# A nanobody against a bacterial glutaredoxin

The starting design is a nanobody that sits against the C-terminal helices and a neighboring strand of its target, a bacterial glutaredoxin. Nobody has measured binding here: every structure and outcome comes from a computational prediction.

Target sequence: MAKVRMYCTRFCPYCIMAIRLLTKKGQEIEKIFVDDDPSLRDHMIEESQGRTTVPQIFIDEAHIGGYTDMVQLDHNDALDSLLTAEAAI

Starting nanobody: EVQLVESGGGLVQAGESLRLSCAASGSVSIILIMGWYRQPPGKQREGVAAILSDGRTAYAESVKGRFAISKANAKNTVYLQMNSLRPEDTAVYYCKVTEVRAIYWGQGTQVTVSS

Here is the predicted structure of the unmutated complex.
């Protein structure tokens, strides 16, 4: 299984939807909560190509982007492949 | 845009080897997955092998131990070493490259294995 890391806030709807999608696929998630933490939010922005919104999702340290980017990968049948190499075939 | 250039296909006898190559060129961004698929005559396209950005690999059961996937990241190139070829490996082989926002397919290269 891949290593998934996600910057999020506790009540963000897109964060909740991203967590549900990944959890439905059986994926564990390292959640980094940036609620009321300007220094951690700055770190997120630096890693995320300047993006300022949550969620920001990393799979094996590759920056995927936010929820809509991850949904695009899922629709293209690429998300399962990133999470489990066997799904690529 | 990204262009995929496949090479290495051809006609061989059973038991022989071939090496396929697929190079990605153009406006290439971060490649997440590179892989090989094949379409045997009269059958649906099927996955053969894949390699992820972190080096993890996967193989179809029918090719395990005979085929090996590898990549050269500096060249954005994926290879498929196909050993101990069998007539049932006859197919058009397609390269697939997955980026965050796009999937690219090669044009396909014919591999024919005669008995």
């Amino acid at each position: 299984m891949a290593k998934v890391r996600m910057y999020c806030t506790r009540f963000c709807p897109y964060c909740i939807m991203a967590i549900r999608l990944l959890t439905k696929k059986g994926q564990e998630i390292e959640k980094i909560f940036v609620d009321d933490d300007p220094s951690l939010r700055d770190h997120m922005i630096e890693e995320s190509q300047g993006r300022t919104t949550v969620p920001q999702i990393f799979i094996d340290e590759a920056h995927i982007g936010g929820y809509t980017d991850m949904v695009q990968l899922d629709h293209n049948d690429a998300l399962d492949s990133l999470l489990t190499a066997e799904a690529a075939i | 845009e990204v262009q995929l250039v496949e090479s290495g296909g051809g006609l061989v006898q059973a038991g022989e080897s071939l090496r396929l190559s697929c190079a990605a060129s153009g406006s290439v961004s971060i490649i997440l997955i590179m892989g090989w698929y094949r379409q045997p005559p009269g059958k649906q396209r099927e996955g053969v092998a894949a390699i992820l950005s972190d080096g993890r690999t996967a193989y179809a059961e029918s090719v395990k131990g005979r085929f090996a996937i590898s990549k050269a990241n500096a060249k954005n190139t994926v290879y498929l070493q196909m050993n101990s070829l069998r007539p049932e490996d006859t197919a058009v082989y397609y390269c697939k490259v997955t980026e965050v926002r796009a999937i690219y397919w090669g044009q396909g290269t014919q591999v024919t294995v005669s008995s």

Numbering runs sequentially along each chain, not by an antibody scheme. In CDR1, Leu32 and Ile33 rest on target Leu82, with Leu32 also reaching target Ile64. In CDR2, Leu52 and Ala58 lie around target Ala85, while Asp54 and Arg56 meet target Asp60. In CDR3, Val100, Arg101 and Ile103 contact target Ile64, Asp69 and Asn76, respectively. Framework Tyr37 hydrogen-bonds to the backbone of target Ala88.

All mutations are in the binder. Each mutant is made from, and compared with, the best design so far.

## CDR2 and the hydrophobic patch

Problem: Predict the consequence for target engagement of phenylalanine in place of Ala58.

Solution: Probably weaker engagement, says the model. Ala58 fits against target Ala85, Glu86 and Ile89, whereas the mutant cannot be placed with confidence. A ring may be too bulky so close to the helix. We keep alanine.

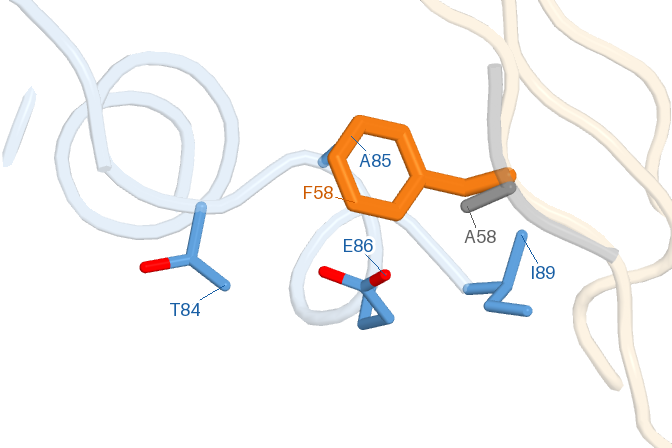
Phenylalanine in place of Ala58, overlaid on the earlier pose near target Ala85, Glu86 and Ile89, with the old side chain gray, the new one orange and target residues blue. Only one of the repeated predictions is pictured each time, with dashes for its possible hydrogen bonds; the text goes by what most predictions agree on, which may be fewer bonds.

Problem: Would you expect glutamate in place of Arg56, alanine in place of Thr57 and glutamine in place of Tyr59 to loosen the binder's hold?

Solution: Yes, the predicted hold loosens, and no reliable pose emerges. Arg56 forms a salt bridge with target Asp60 and hydrogen-bonds to the backbone of target Leu82 and Leu83; the other two only graze the target. Charge reversal is a plausible culprit, though not tested alone.

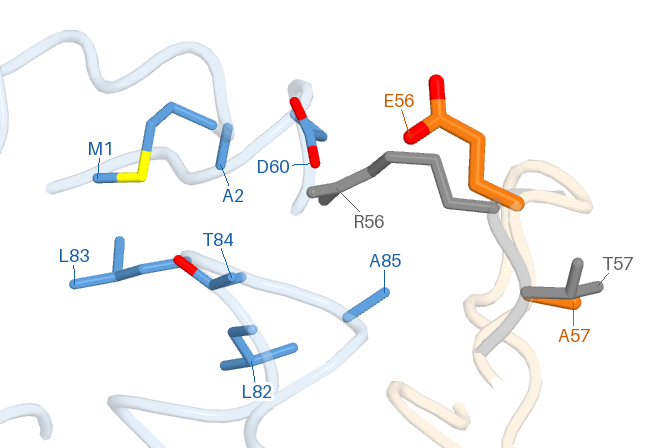
Glutamate in place of Arg56 and alanine in place of Thr57, overlaid on the earlier pose near target Asp60, Leu82 and Ala85.

Problem: Can you tell me whether binding gets worse or better with phenylalanine in place of both Leu32 and Val100, plus isoleucine in place of Tyr59?

Solution: Worse, the model predicts, and the pose becomes uncertain. Leu32 and Val100 both lean on target Ile64, so two rings might crowd each other, although we cannot separate the three mutations.

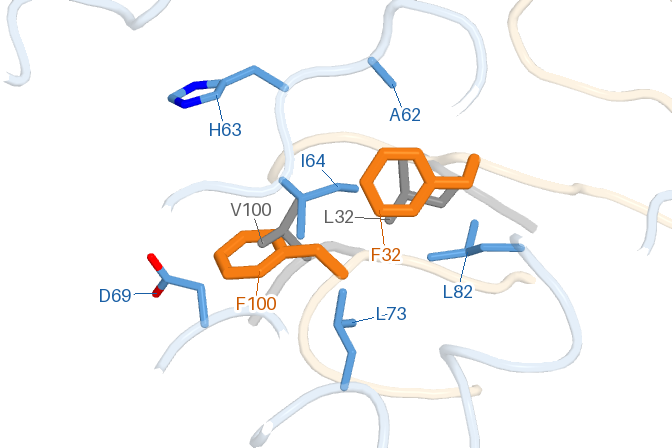
Phenylalanine in place of Leu32 and Val100, near target Ile64, Leu73 and Leu82.

## CDR2, from target Asp60 to the last helix

Problem: Is the mutant with serine in place of Asp54 worse at binding than the best design so far?

Solution: No, it is predicted to be far better. Asp54 puts a negative charge beside target Asp60. Serine keeps the contact without the charge, which probably relieves repulsion. We carry Ser54 forward.

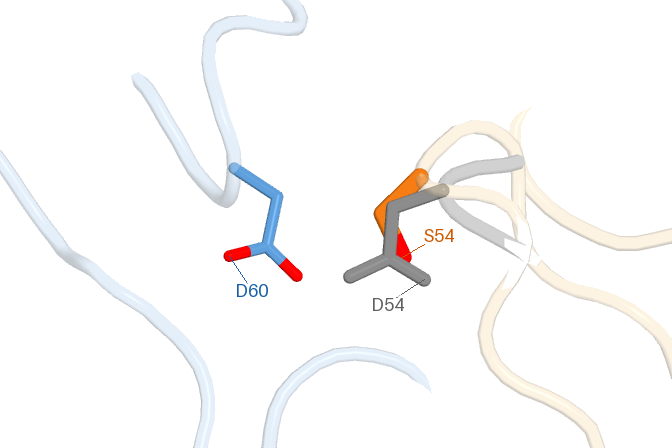
Serine in place of Asp54, beside target Asp60.

Problem: Estimate whether arginine in place of Ser53 improves, impairs or maintains binding.

Solution: It likely impairs modelled binding. Serine only brushes target Ala62. Arginine packs against it, but binder Val100 loses a contact with target Asp69. Perhaps accommodating the long side chain shifts the binder. Ser53 stays.

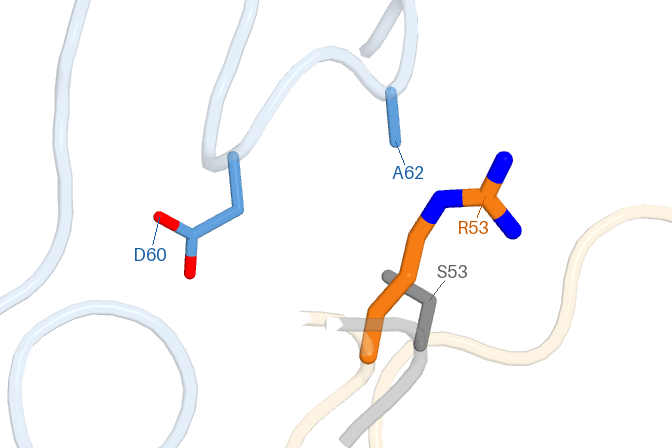
Arginine in place of Ser53, near target Asp60 and Ala62.

Problem: Predict what glutamate in place of Tyr59 does to target engagement.

Solution: Much weaker engagement is predicted. Either residue hardly reaches target Ile89, and binder Val100 again parts from target Asp69. Added negative charge may be unwelcome near this acidic stretch of the target, but the contacts do not explain so large a drop.

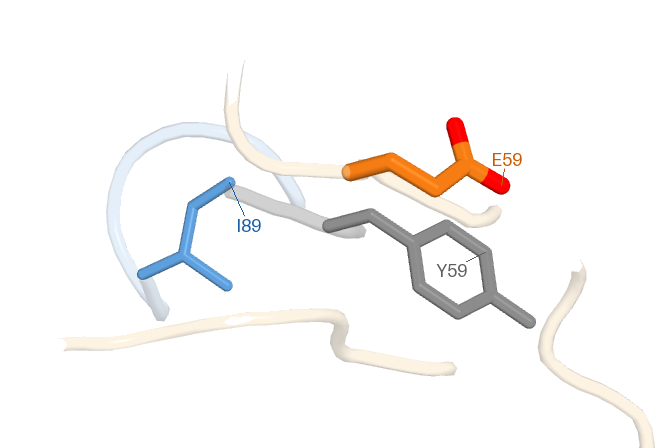
Glutamate in place of Tyr59, near target Ile89.

Problem: Would you expect a looser hold with proline in place of Leu52, leucine in place of Arg56 and methionine in place of Ala58?

Solution: Yes, the computed hold is far looser, with no trustworthy pose. Leu52 covers target Leu82 and Ala85, and proline could distort its backbone. Leucine cannot pair with target Asp60, and methionine adds bulk beside target Ala85. Any of these could contribute.

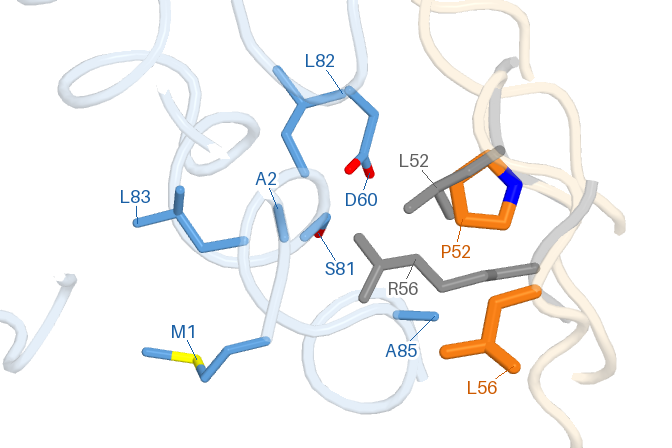
Leucine in place of Arg56 and proline in place of Leu52, overlaid on the earlier pose near target Asp60, Leu82 and Ala85.

Problem: Does binding get worse or better with only methionine in place of Ala58?

Solution: Worse, most likely, in the model. Methionine keeps target Ala85 but trades Glu86 for Ile89. Binder Ile33 moves from target Ser81 to Ala78, and binder Arg56 picks up target Ala85. As with phenylalanine, the extra bulk seems to disturb a close fit.

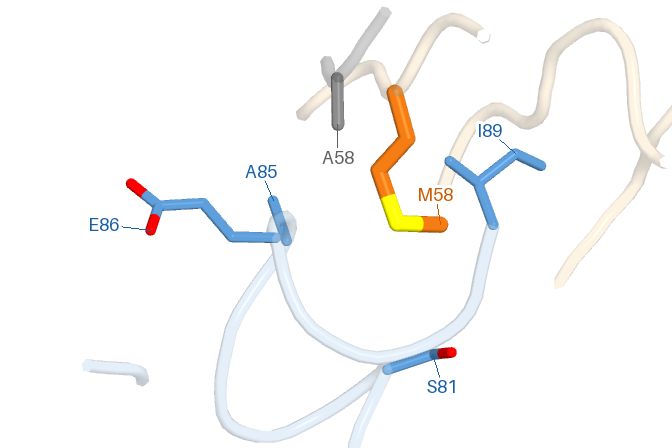
Methionine in place of Ala58, among target Ala85, Glu86 and Ile89.

Problem: Is the mutant with aspartate in place of Ser53, arginine in place of Ser54 and leucine in place of Ile103 a worse binder?

Solution: Yes, far worse by prediction. Arg54 adds a hydrogen bond to the backbone of target Asp60 and touches target Glu61, while Leu103 retains target Asn76. Asp53 makes no lasting contact. Returning an acid to this loop may be costly, but no mutant isolates it.

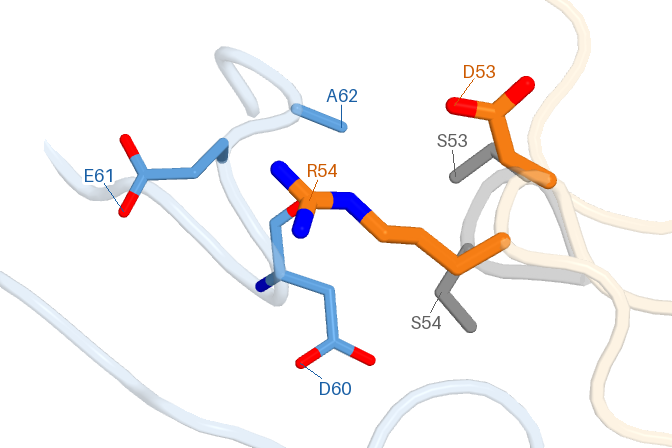
Arginine in place of Ser54 and aspartate in place of Ser53, near target Asp60, Glu61 and Ala62.

Problem: Estimate the effect of glutamate in place of Leu52, arginine in place of Ser54 and glycine in place of Ile103.

Solution: Predicted binding is greatly impaired, and the model cannot settle on a pose. Glutamate would bring charge against nonpolar target Leu82 and Ala85, and glycine has no side chain to offer target Asn76. Arg54's share is unknown. The Ser54 design remains the best so far.

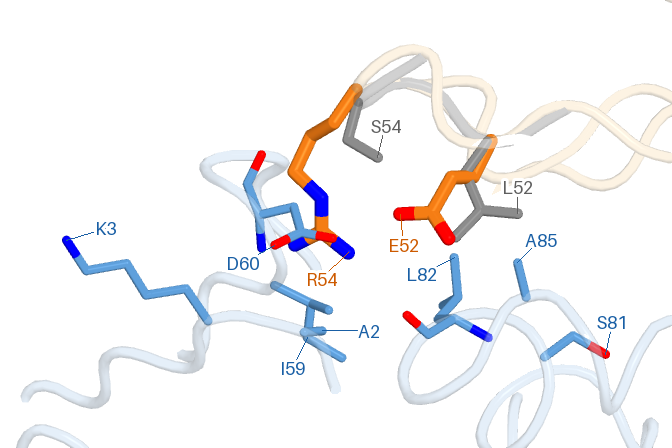
Glutamate in place of Leu52 and arginine in place of Ser54, overlaid on the earlier pose near target Asp60, Leu82 and Ala85.

## The salt bridges to target Asp69 and Asp60

Problem: Predict the consequence of tyrosine in place of Arg101.

Solution: Probably weaker engagement, as computed. Arg101 pairs with target Asp69, though it lies near the like charge of target Arg51. Tyrosine hydrogen-bonds to Asp69 and packs on target Gln72, while binder Val100 loses target Ile64. The salt bridge seems worth the nearby repulsion, and arginine stays.

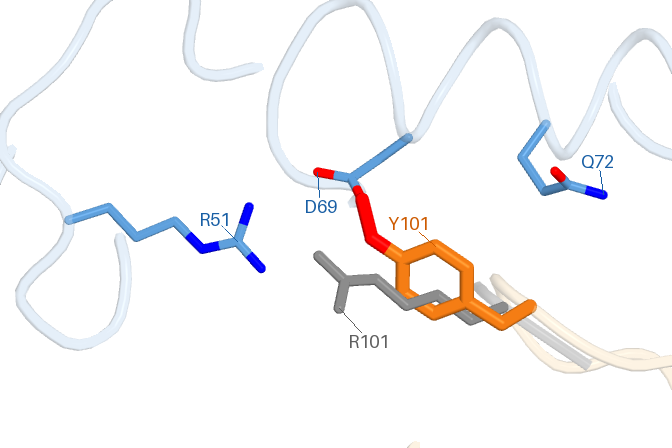
Tyrosine in place of Arg101, near target Arg51, Asp69 and Gln72.

Problem: Would you expect tyrosine in place of Arg56 to loosen the hold?

Solution: Yes, it loosens in the model. The salt bridge to target Asp60 disappears, as do hydrogen bonds to the backbone of target Met1 and Leu82. Tyrosine merely skims target Met1 and Ala85, apparently a poor exchange.

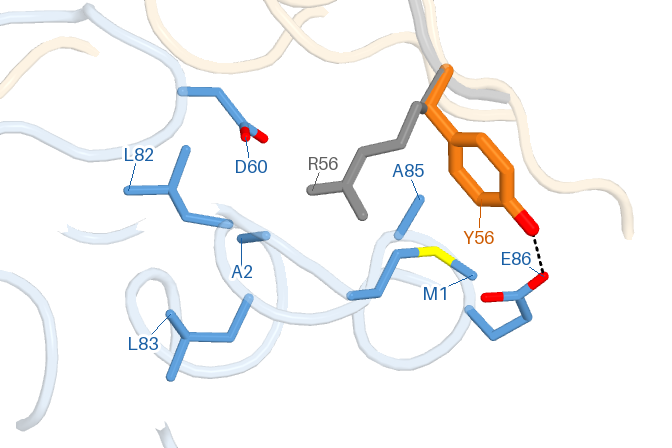
Tyrosine in place of Arg56, near target Met1, Asp60 and Ala85.

Problem: Can you tell me whether binding gets worse or better with lysine in place of Arg56?

Solution: Better, according to the prediction. Lysine keeps the salt bridge to target Asp60 but gives up both backbone hydrogen bonds and the packing on target Ala2; binder Ile33 also leaves target Ser81. Positive charge thus appears to be what matters here, though the contacts do not show why lysine beats arginine. We carry Lys56 forward.

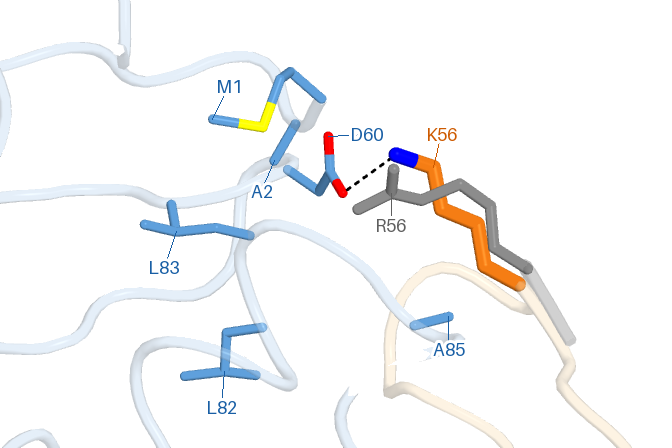
Lysine in place of Arg56, near target Ala2, Asp60 and Leu82.

## The three loops around the central patch

Problem: Is the mutant with valine in place of Thr98 worse at binding?

Solution: No, it is predicted to be about equivalent. Threonine grazes target Ala78, and the similarly shaped valine grazes both Ala78 and Leu73. Binder Ile33 regains target Ser81. Such light contacts seem to matter little, and we keep threonine.

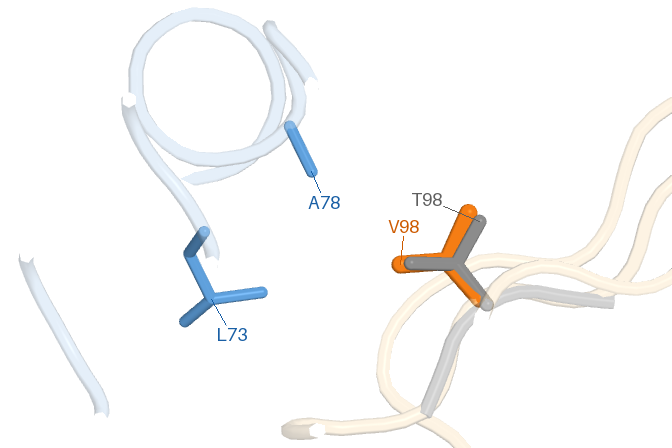
Valine in place of Thr98, near target Leu73 and Ala78.

Problem: Estimate whether arginine in place of Ile30, glutamine in place of Glu99 and phenylalanine in place of Ile103 improve, impair or maintain binding.

Solution: They likely improve modelled binding. Ile30 only brushes target Gln49 and His63, whereas arginine hydrogen-bonds to the His63 backbone, despite approaching target Arg51. Gln99 sheds a negative charge and still just reaches target Leu73. Phe103 keeps the packing on target Asn76. We cannot credit any one mutation, and all three go forward.

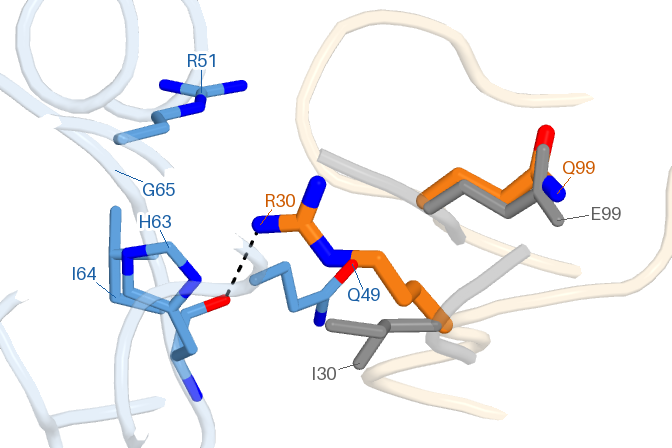
Arginine in place of Ile30 and glutamine in place of Glu99, near target Gln49, Arg51 and His63.

Problem: Predict the consequence of isoleucine in place of Leu52, leucine in place of Tyr59 and tyrosine in place of Arg101.

Solution: Far weaker engagement is expected. Ile52 adds target Leu82, binder Ala58 gains target Ile89, and Leu59 stays peripheral. But Tyr101 again reduces the salt bridge with target Asp69 to a hydrogen bond, and binder Val100 again loses target Ile64. Since tyrosine hurts on its own, it probably accounts for part of the drop.

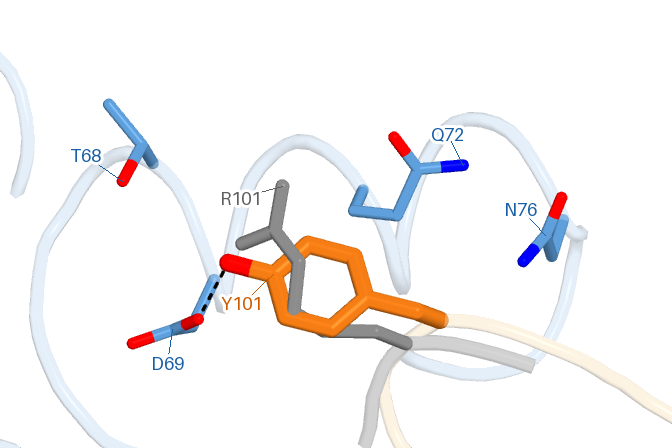
Tyrosine in place of Arg101, near target Asp69 and Gln72.

Problem: Would you expect methionine in place of Ser53, valine in place of Ala58 and glycine in place of Phe103 to loosen the hold?

Solution: Yes, the predicted hold loosens greatly. Met53 packs on target Ala62, Val58 adds target Ile89, and binder Arg30 now packs on target His63, but Gly103 lets go of target Asn76. That loss may matter, as may the added bulk at positions 53 and 58, where larger residues have already fared worse.

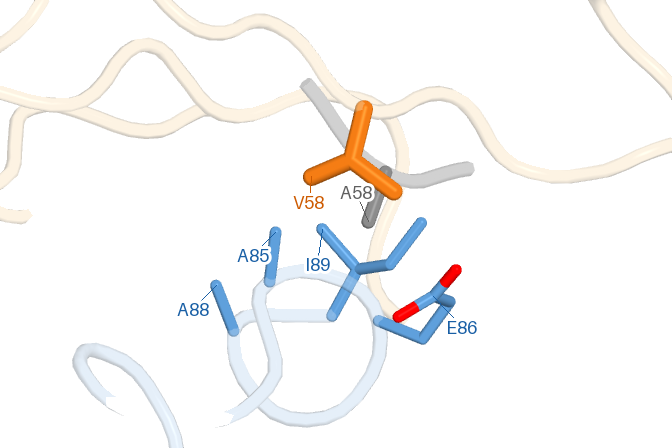
Valine in place of Ala58, near target Ala85, Glu86 and Ile89.

Problem: Does binding get worse or better with tryptophan in place of Val100?

Solution: Much worse, the model says. Valine sits against target Ile64 and Asp69. Tryptophan leaves Asp69, spreads over target Arg51, His63, Ile64 and Gly65, and hydrogen-bonds to the Ile64 backbone. Binder Arg30 even ends up clear of target Arg51. These apparent gains do not pay, perhaps because the large ring disturbs how the loop sits.

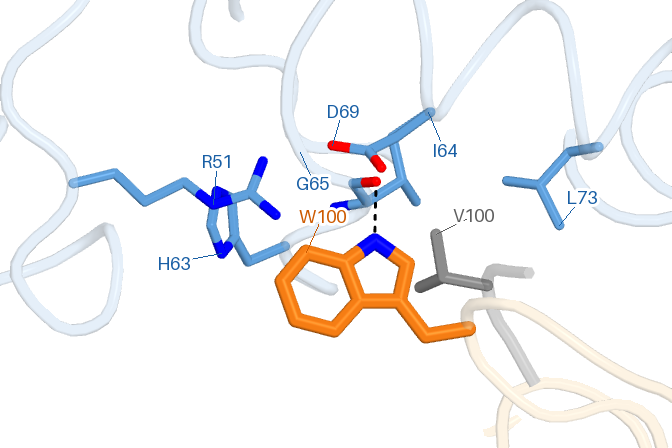
Tryptophan in place of Val100, among target Arg51, His63, Ile64, Gly65 and Asp69.

Problem: Is the mutant with glutamate in place of Arg30, tyrosine in place of Ile33 and aspartate in place of Arg101 a worse binder?

Solution: Yes, it is predicted to be far worse, and its placement is unreliable. Asp101 would face target Asp69 with a like charge, Tyr33 may crowd target Leu82, and glutamate cannot donate arginine's hydrogen bond to target His63. Their separate effects are unknown.

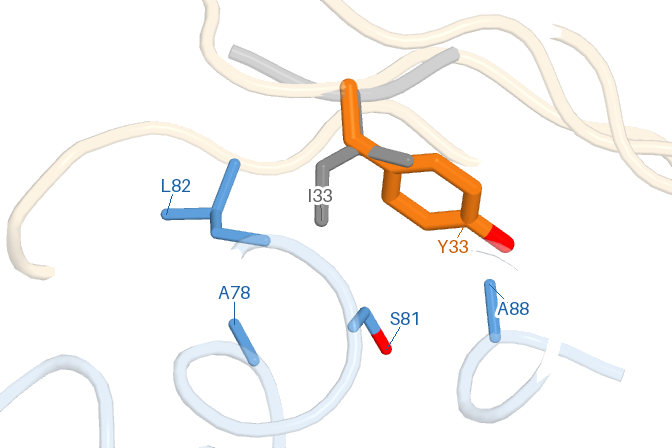
Tyrosine in place of Ile33, overlaid on the earlier pose near target Ala78, Ser81 and Leu82.

## What this target wants

The best design overall carries Arg30, Ser54, Lys56, Gln99 and Phe103. It is predicted to bind far better than the start, with a confidently modelled interface.

Final nanobody: EVQLVESGGGLVQAGESLRLSCAASGSVSRILIMGWYRQPPGKQREGVAAILSSGKTAYAESVKGRFAISKANAKNTVYLQMNSLRPEDTAVYYCKVTQVRAFYWGQGTQVTVSS

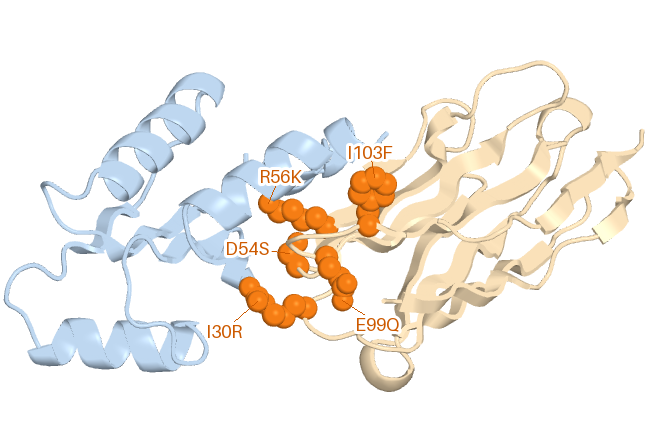
The whole final complex, with the target pale blue, the binder pale orange and the side chains that differ from the start as orange spheres.

The predictions favor a positive partner for each of two target aspartates: binder Lys56 for Asp60 and binder Arg101 for Asp69. Beside target Asp60, binder position 54 does best with small, neutral serine, the largest single gain.

They also favor modest nonpolar side chains over target Ile64, Leu73, Leu82 and Ala85, supplied by binder Leu32, Ile33, Leu52, Ala58 and Val100. At the edges, binder Phe103 covers target Asn76, while binder Arg30 and Tyr37 hydrogen-bond to the target's backbone, though none of these three is tested alone.

The predictions argue against acids in CDR2, against giving up either salt bridge, and against bulk at binder positions 53, 58 and 100, even when the larger side chain touches more of the target.